# Designing a nanobody against a DUF493 protein

The target, a DUF493 domain-containing protein from Phycisphaerae: MNNEMSSARPNFEYPCAWGYSLIAGQESHIHLAIRQTFGQHPVQIGELRKSSGGRWCAVNVDTTVTDESQRKSFLETLRKCVGIRYVL

The starting nanobody: QVQLVESGGGLVQAGGSLRLSCAASGITFSIPLMGWYRQAPGKERELVAGIIIEDDDTYYADSVKGRFTISRDNAKNTVYLQMNSLKPEDTAVYYCAAISESENYPVYWGQGTQVTVSS

The two are predicted to dock like this:
Amino acid sequence: MNNEMSSARPNFEYPCAWGYSLIAGQESHIHLAIRQTFGQHPVQIGELRKSSGGRWCAVNVDTTVTDESQRKSFLETLRKCVGIRYVL
Amino acid sequence: QVQLVESGGGLVQAGGSLRLSCAASGITFSIPLMGWYRQAPGKERELVAGIIIEDDDTYYADSVKGRFTISRDNAKNTVYLQMNSLKPEDTAVYYCAAISESENYPVYWGQGTQVTVSS
């Protein structure tokens, strides 16, 4: 199985909880990305974590998404923000 | 082309341990990051742990910090998730995921391996 479309995305009804994990070299880039992506949309921002070698910051952002389009739009915006190395 | 295969799941009592493995095959380039996600019935898929292959930097979800350890085999594109002090709340399908060289989000996913923790 290729993990596409089958068991990897359960049949949740929207709105639903959704989280993004942001990896960047600087904390300031994470905060900028959150502001640019979510604006006034409510989010819970987790504790900043440094990678074990100290090179990367990681922050979880949890929110509620109203539909699949919004969920995908948040991902597309986050992954293109300056300084964001990965969106997990 | 690229295939991720998880193994090591199963049924274990609370307080027990399991070790998951994820073997990547079909790779003609380096994979910059691999990680483990989990999804419990009726819940969202969540990131559990990740490792940046280039420098072995790791990171963990708060819920597993101190109990789970991600590591890799230096000889191959294989990652492991050592899960200790397991709780019923850890019951989920665990998925291995990887980022392609050209993207910054996971595009390769394994089929998943079930972990069930009984009390």

The site spans the target's strands, including I23 and R85 to L88, the loop from S52 to R55, and helix residue R79. Both chains are numbered sequentially, without an antibody numbering scheme. Every structure and outcome here is computed, and no binding has been measured. Mutations are always in the binder, and each design is compared with its parent, the best design so far.

## The CDR loops across the site

What happens when P32A, D57P and P106S alter all three CDRs?

The design ranks far lower, with no reliable pose. In the parent, binder P32 grazes target Y86, P106 rests on L88, and D57 hydrogen-bonds to S51 and the G53 backbone. Proline cannot make those side-chain bonds, a plausible cost, although no mutation is isolated here.

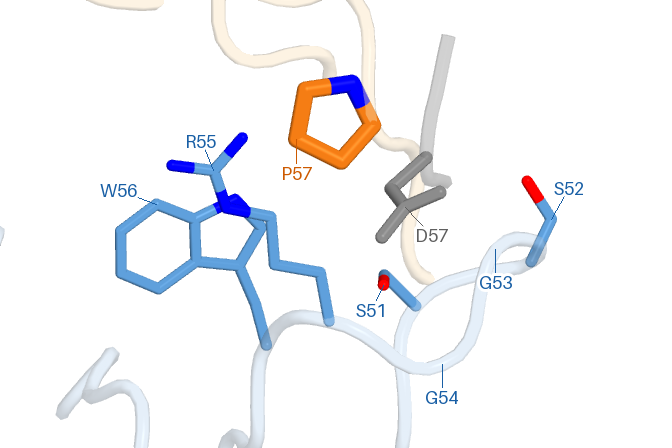
D57P beside target S51 to W56, with the old side chain gray, the new one orange and target residues blue. Here and below, any dashes link polar atoms that lie close in one sampled model; the discussion ignores those that don't recur across predictions.

How does I52V in CDR2 fare alongside I99E in CDR3?

The pair is predicted to weaken binding, and the model cannot place the binder with confidence. The parent's I52 lies against target W56, and its I99 against Y86 and L88. Valine trims one hydrophobic contact while glutamate brings charge to the other, so either could contribute.

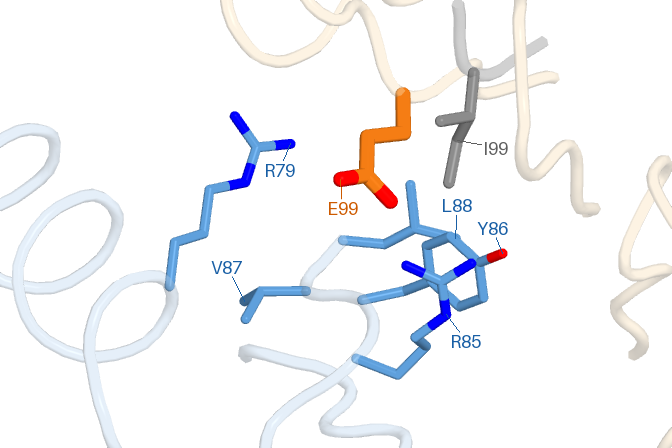
I99E with target R79, Y86 and L88.

What about D55G and Y59D in CDR2, with P106T?

This is a much poorer predicted binder, lacking a dependable pose. Glycine gives up D55's salt bridge to target R55 and hydrogen bond to W56. Aspartate replaces a ring that covered target I23 and L88, and threonine replaces another partner of L88. The blame cannot be divided.

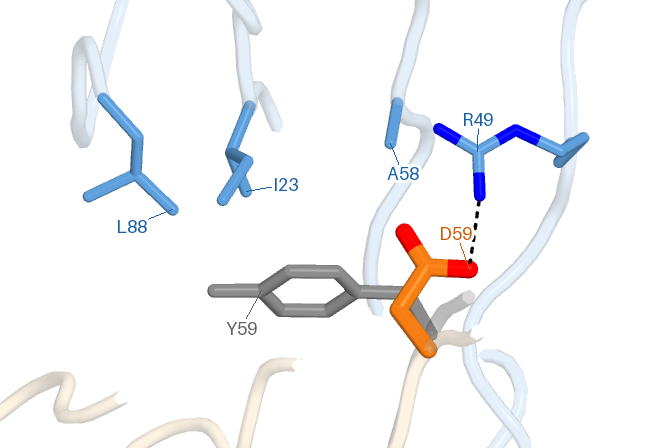
Y59D with target I23, A58 and L88.

How does I52V do with Y105R in CDR3?

It ranks lower. Binder V52 still touches target W56, but the pose shifts, and R105 hydrogen-bonds to target R79 where the tyrosine packed against it. Bringing two positive residues together may be unfavorable, though the valine could also be responsible.

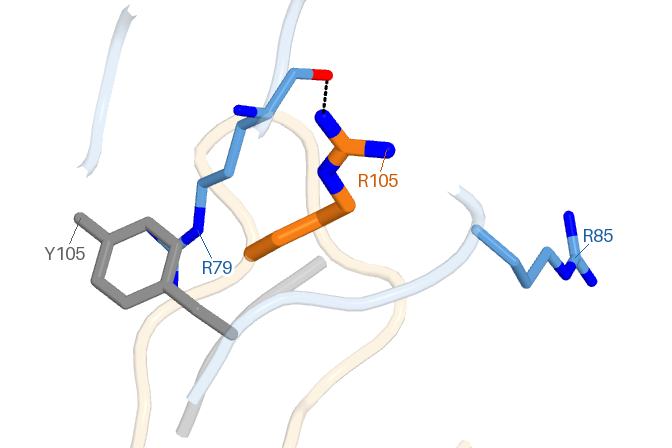
Y105R with target R79 and R85, the old binder laid onto the new pose.

What does Y59E do alone?

By the model, it makes the nanobody less likely to bind, and no trustworthy pose emerges. The binder's tyrosine had covered target I23 and L88. A carboxylate is probably a poor partner for these nonpolar side chains, which also fits the earlier design containing Y59D.

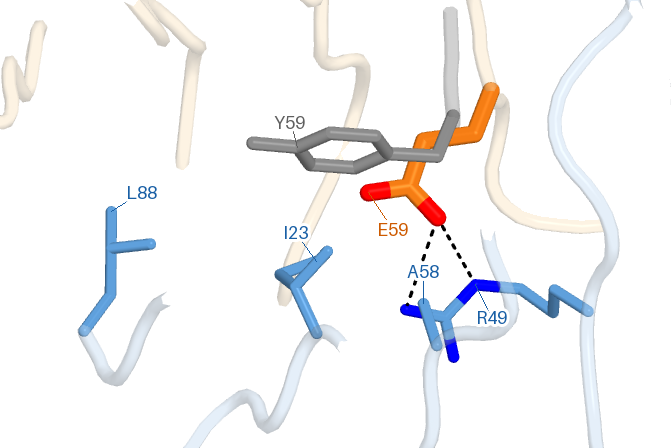
Y59E with target I23, A58 and L88.

What follows from D55S and T58S in CDR2, plus N104L in CDR3?

The combination is predicted to be deleterious. Binder S58 preserves the hydrogen bonds to target S52, and S55 keeps the bond to W56 but loses the R55 salt bridge. In a shifted pose, L104 no longer packs on target R79 and Y86 or pairs with the V87 backbone. Either set of losses might explain the drop.

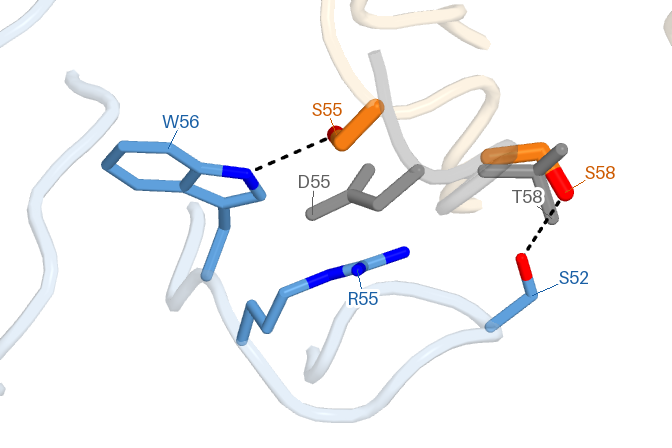
T58S and D55S with target S52, R55 and W56.

## The rim of the interface

How does Y105E in CDR3 compare with the parent?

It is predicted to be neutral. The pose shifts, and the binder exchanges packing against target R79 for a salt bridge to R9, while its framework picks up contacts with W18 and L88. Gains and losses appear to balance, and the parent stays.

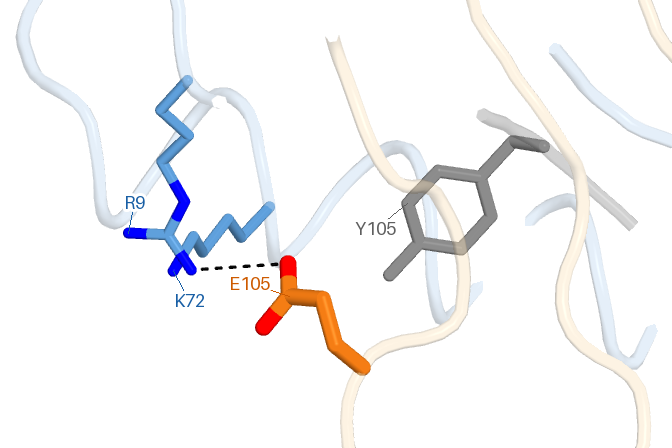
Y105E with target R9 and K72, the old binder laid onto the new pose.

What is the effect of T58Y in CDR2 with Y108W in CDR3?

The design ranks about level with the parent, which is kept. Binder Y58 loses threonine's side-chain hydrogen bond to target S52 but packs against it and retains the backbone bonds, which may explain the tolerance. Neither residue at binder position 108 contacts the target consistently.

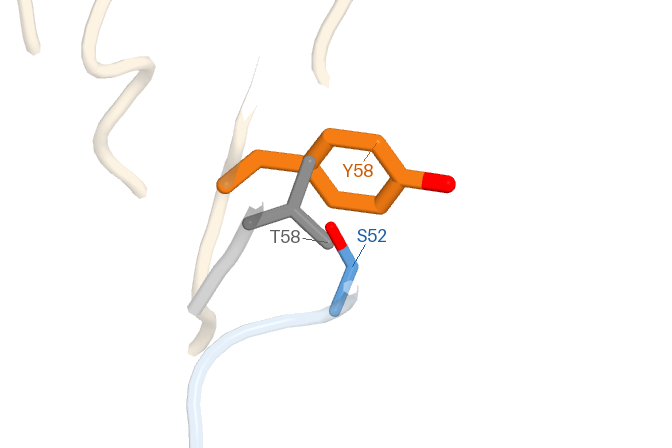
T58Y with target S52.

What does P32A in CDR1 do by itself?

Predicted binding is essentially unchanged, so the mutation is not kept. Alanine settles against target Y86, which proline only brushed. This suggests that the first design's large drop involved D57P or P106S.

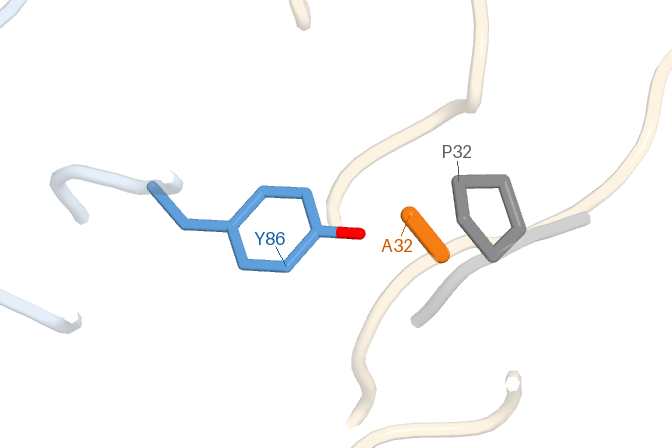
P32A with target Y86.

## Around the target's S52 loop and R79

What comes of D57E in CDR2?

It is predicted to strengthen binding and becomes the parent. Glutamate keeps aspartate's contacts with target S51, G53 and W56, and adds hydrogen bonds to the G54 and R55 backbone and a salt bridge to R55. The extra methylene probably lets the carboxylate reach further into the loop. The pose also shifts, with binder E54 bonding to target Y86 and V107 meeting L88.

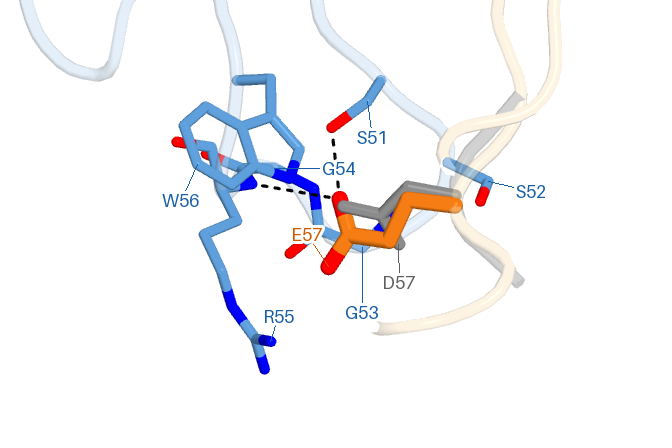
D57E with target S51 to W56.

How do I52P and D55S in CDR2 fare with Y108L?

The design is far less likely to bind, by the model, and its pose is unresolved. In this parent, I52 packs on target W56, D55 pairs with R55, and Y108 touches M5. Proline may distort CDR2 and serine lacks the charge, but their effects cannot be separated.

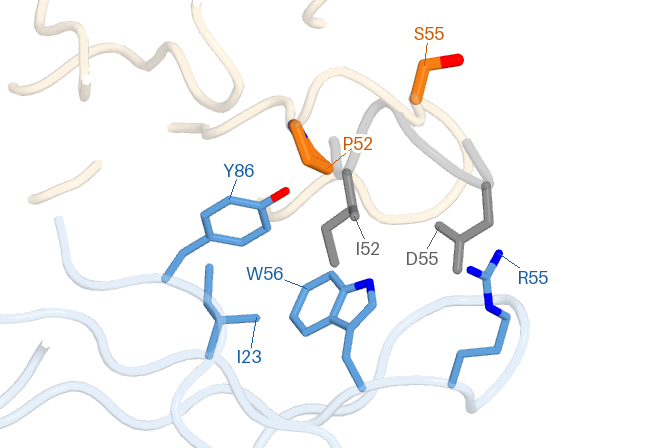
I52P and D55S with target R55, W56 and Y86.

What about P106V in CDR3?

It ranks higher and is carried forward. The proline now only skims target R79, and valine makes no lasting contact. Nearby, binder Y105 gains a hydrogen bond to the target's V87 backbone, while N104 and Y105 lose backbone bonds to R79. The benefit may therefore be indirect, through a reshaped CDR3.

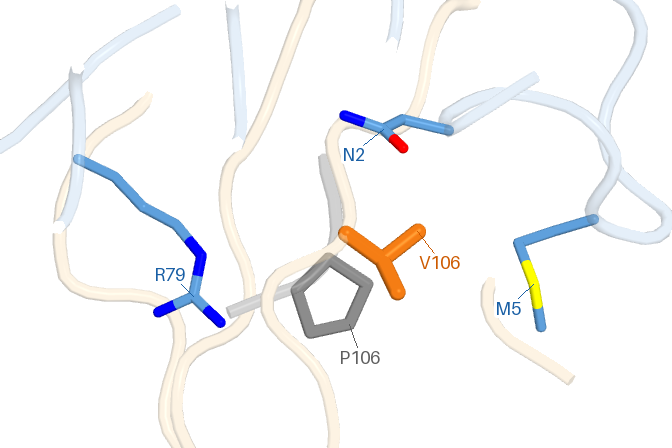
P106V with target N2, M5 and R79.

## The Y86 and L88 patch and its neighbors

What happens with L33V in CDR1?

The mutation is predicted to be strongly deleterious. Leucine touches both target Y86 and L88, whereas the shorter valine reaches only Y86. The pose shifts, and the binder loses hydrogen bonds from Y37 to S21 and from Y105 to V87. In these surroundings, valine seems to leave the patch underfilled.

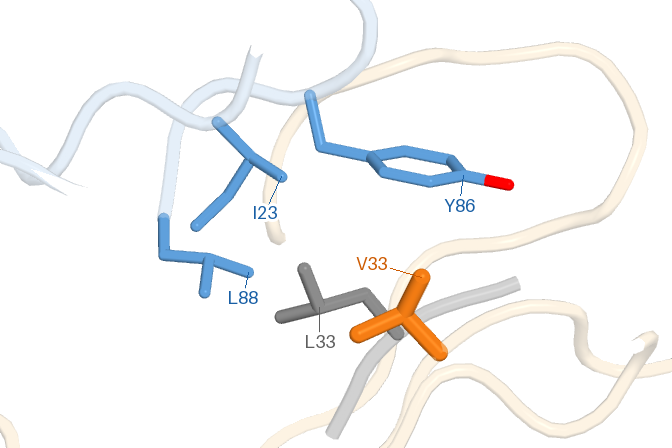
L33V with target I23, Y86 and L88.

And if L33V comes with F29S in CDR1 and I99L in CDR3?

This is a better predicted binder, and all three mutations pass to the new parent. Binder V33 now packs on target I23, Y86 and L88, and L99 keeps isoleucine's contacts with Y86 and L88. Position 29 has no stable target contact before or after. Leucine's different shape may complement the smaller valine, though F29S could act indirectly. Either way, a mutation's effect can depend on its company.

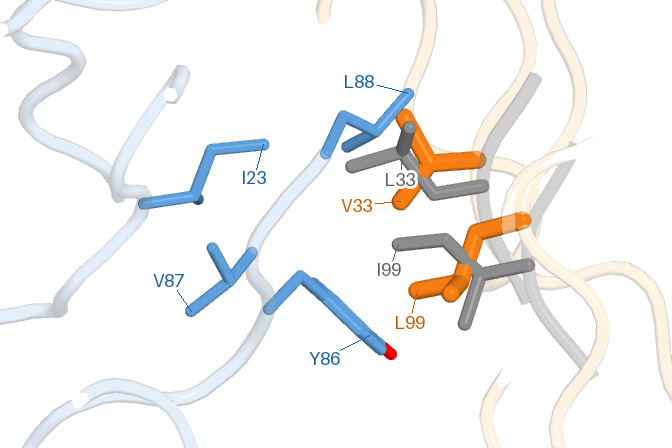
L33V and I99L with target I23, Y86 and L88.

What results from T58P in CDR2, with L99F and Y108Q in CDR3?

The design ranks much lower and has no credible pose. Proline lacks the amide hydrogen for backbone pairing with target S52, which threonine, serine and tyrosine all maintain. Phenylalanine might also crowd target Y86 and L88, while binder Y108 has no regular contact to lose. No single cause is established.

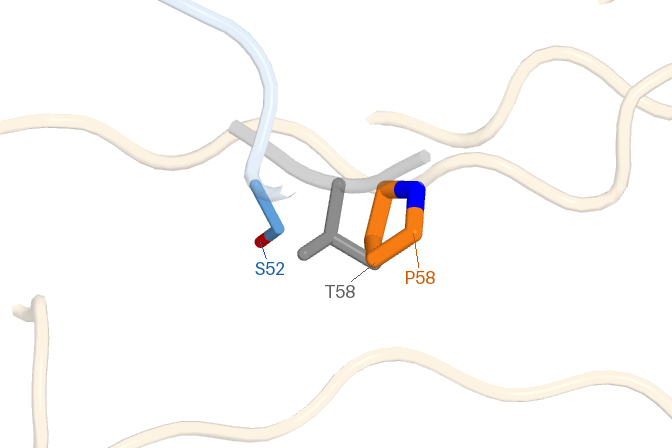
T58P with target S52.

How do P32S in CDR1 and N104D in CDR3 perform?

Together they are predicted to be beneficial, and both are kept. Binder S32 touches target Y86 as proline did, and position 104 has no persistent contact in either design. Binder I52 gains Y86, while V33 loses I23 and Y105 stops packing on V87. These contacts do not clearly explain the gain.

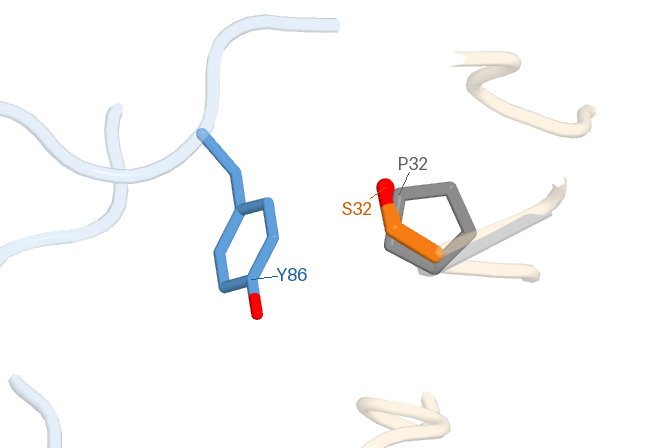
P32S with target Y86.

What about V33S in CDR1 with D55E in CDR2?

The pair is predicted to weaken binding greatly, leaving the pose uncertain. Serine puts a small polar group where valine packed on target Y86 and L88. Glutamate keeps the charge but may misalign D55's bonds to target R55 and W56. Either could be at fault.

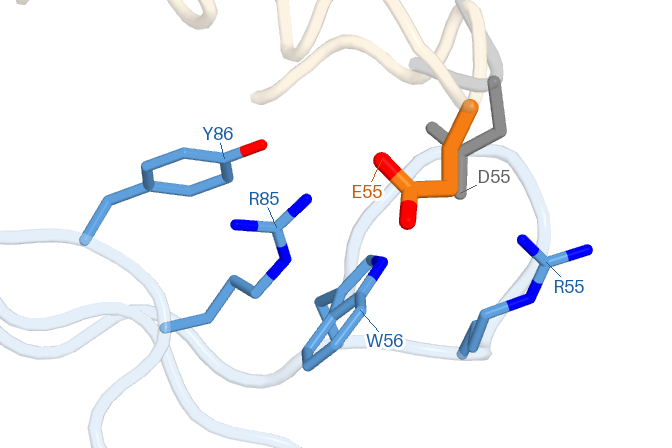
V33S is made together with D55E, and only D55E is shown, with target R55 and W56.

## What this target wants from a binder

The best design carries F29S, P32S, L33V, D57E, I99L, N104D and P106V. It ranks far above the start and has a confidently predicted interface.

Its sequence: QVQLVESGGGLVQAGGSLRLSCAASGITSSISVMGWYRQAPGKERELVAGIIIEDDETYYADSVKGRFTISRDNAKNTVYLQMNSLKPEDTAVYYCAALSESEDYVVYWGQGTQVTVSS

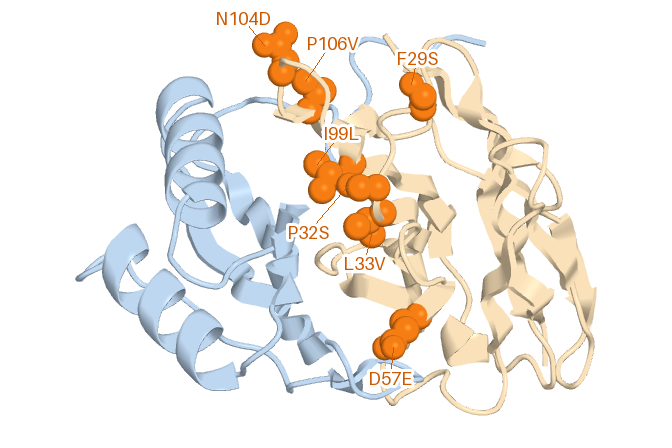
The final complex, with the target pale blue, the binder pale orange and the side chains that differ from the start as orange spheres.

The predictions favor hydrophobic cover for target Y86 and L88, supplied by binder V33 and L99, with V107 on L88 and I52 bridging Y86 and W56. Choose these shapes together, since V33 fares well only alongside S29 and L99. Binder Y59 covers target I23 and A58, and Y105 lies against L75 and R79, although glutamate was tolerated at 105 in the starting design.

Around the target's S52 loop, the predictions favor an acidic CDR2: E57 for the loop backbone, D55 for R55 and W56, and E54 for R55 and R85. Binder position 58 accepts different side chains while its backbone pairs with S52. In CDR3, valine is preferred to proline at 106.

The predictions argue against an acid at binder position 59. Less certainly, because these changes appear only in combinations, they discourage proline at 52, 57 or 58, polar residues at 33 or 99, and replacing D55.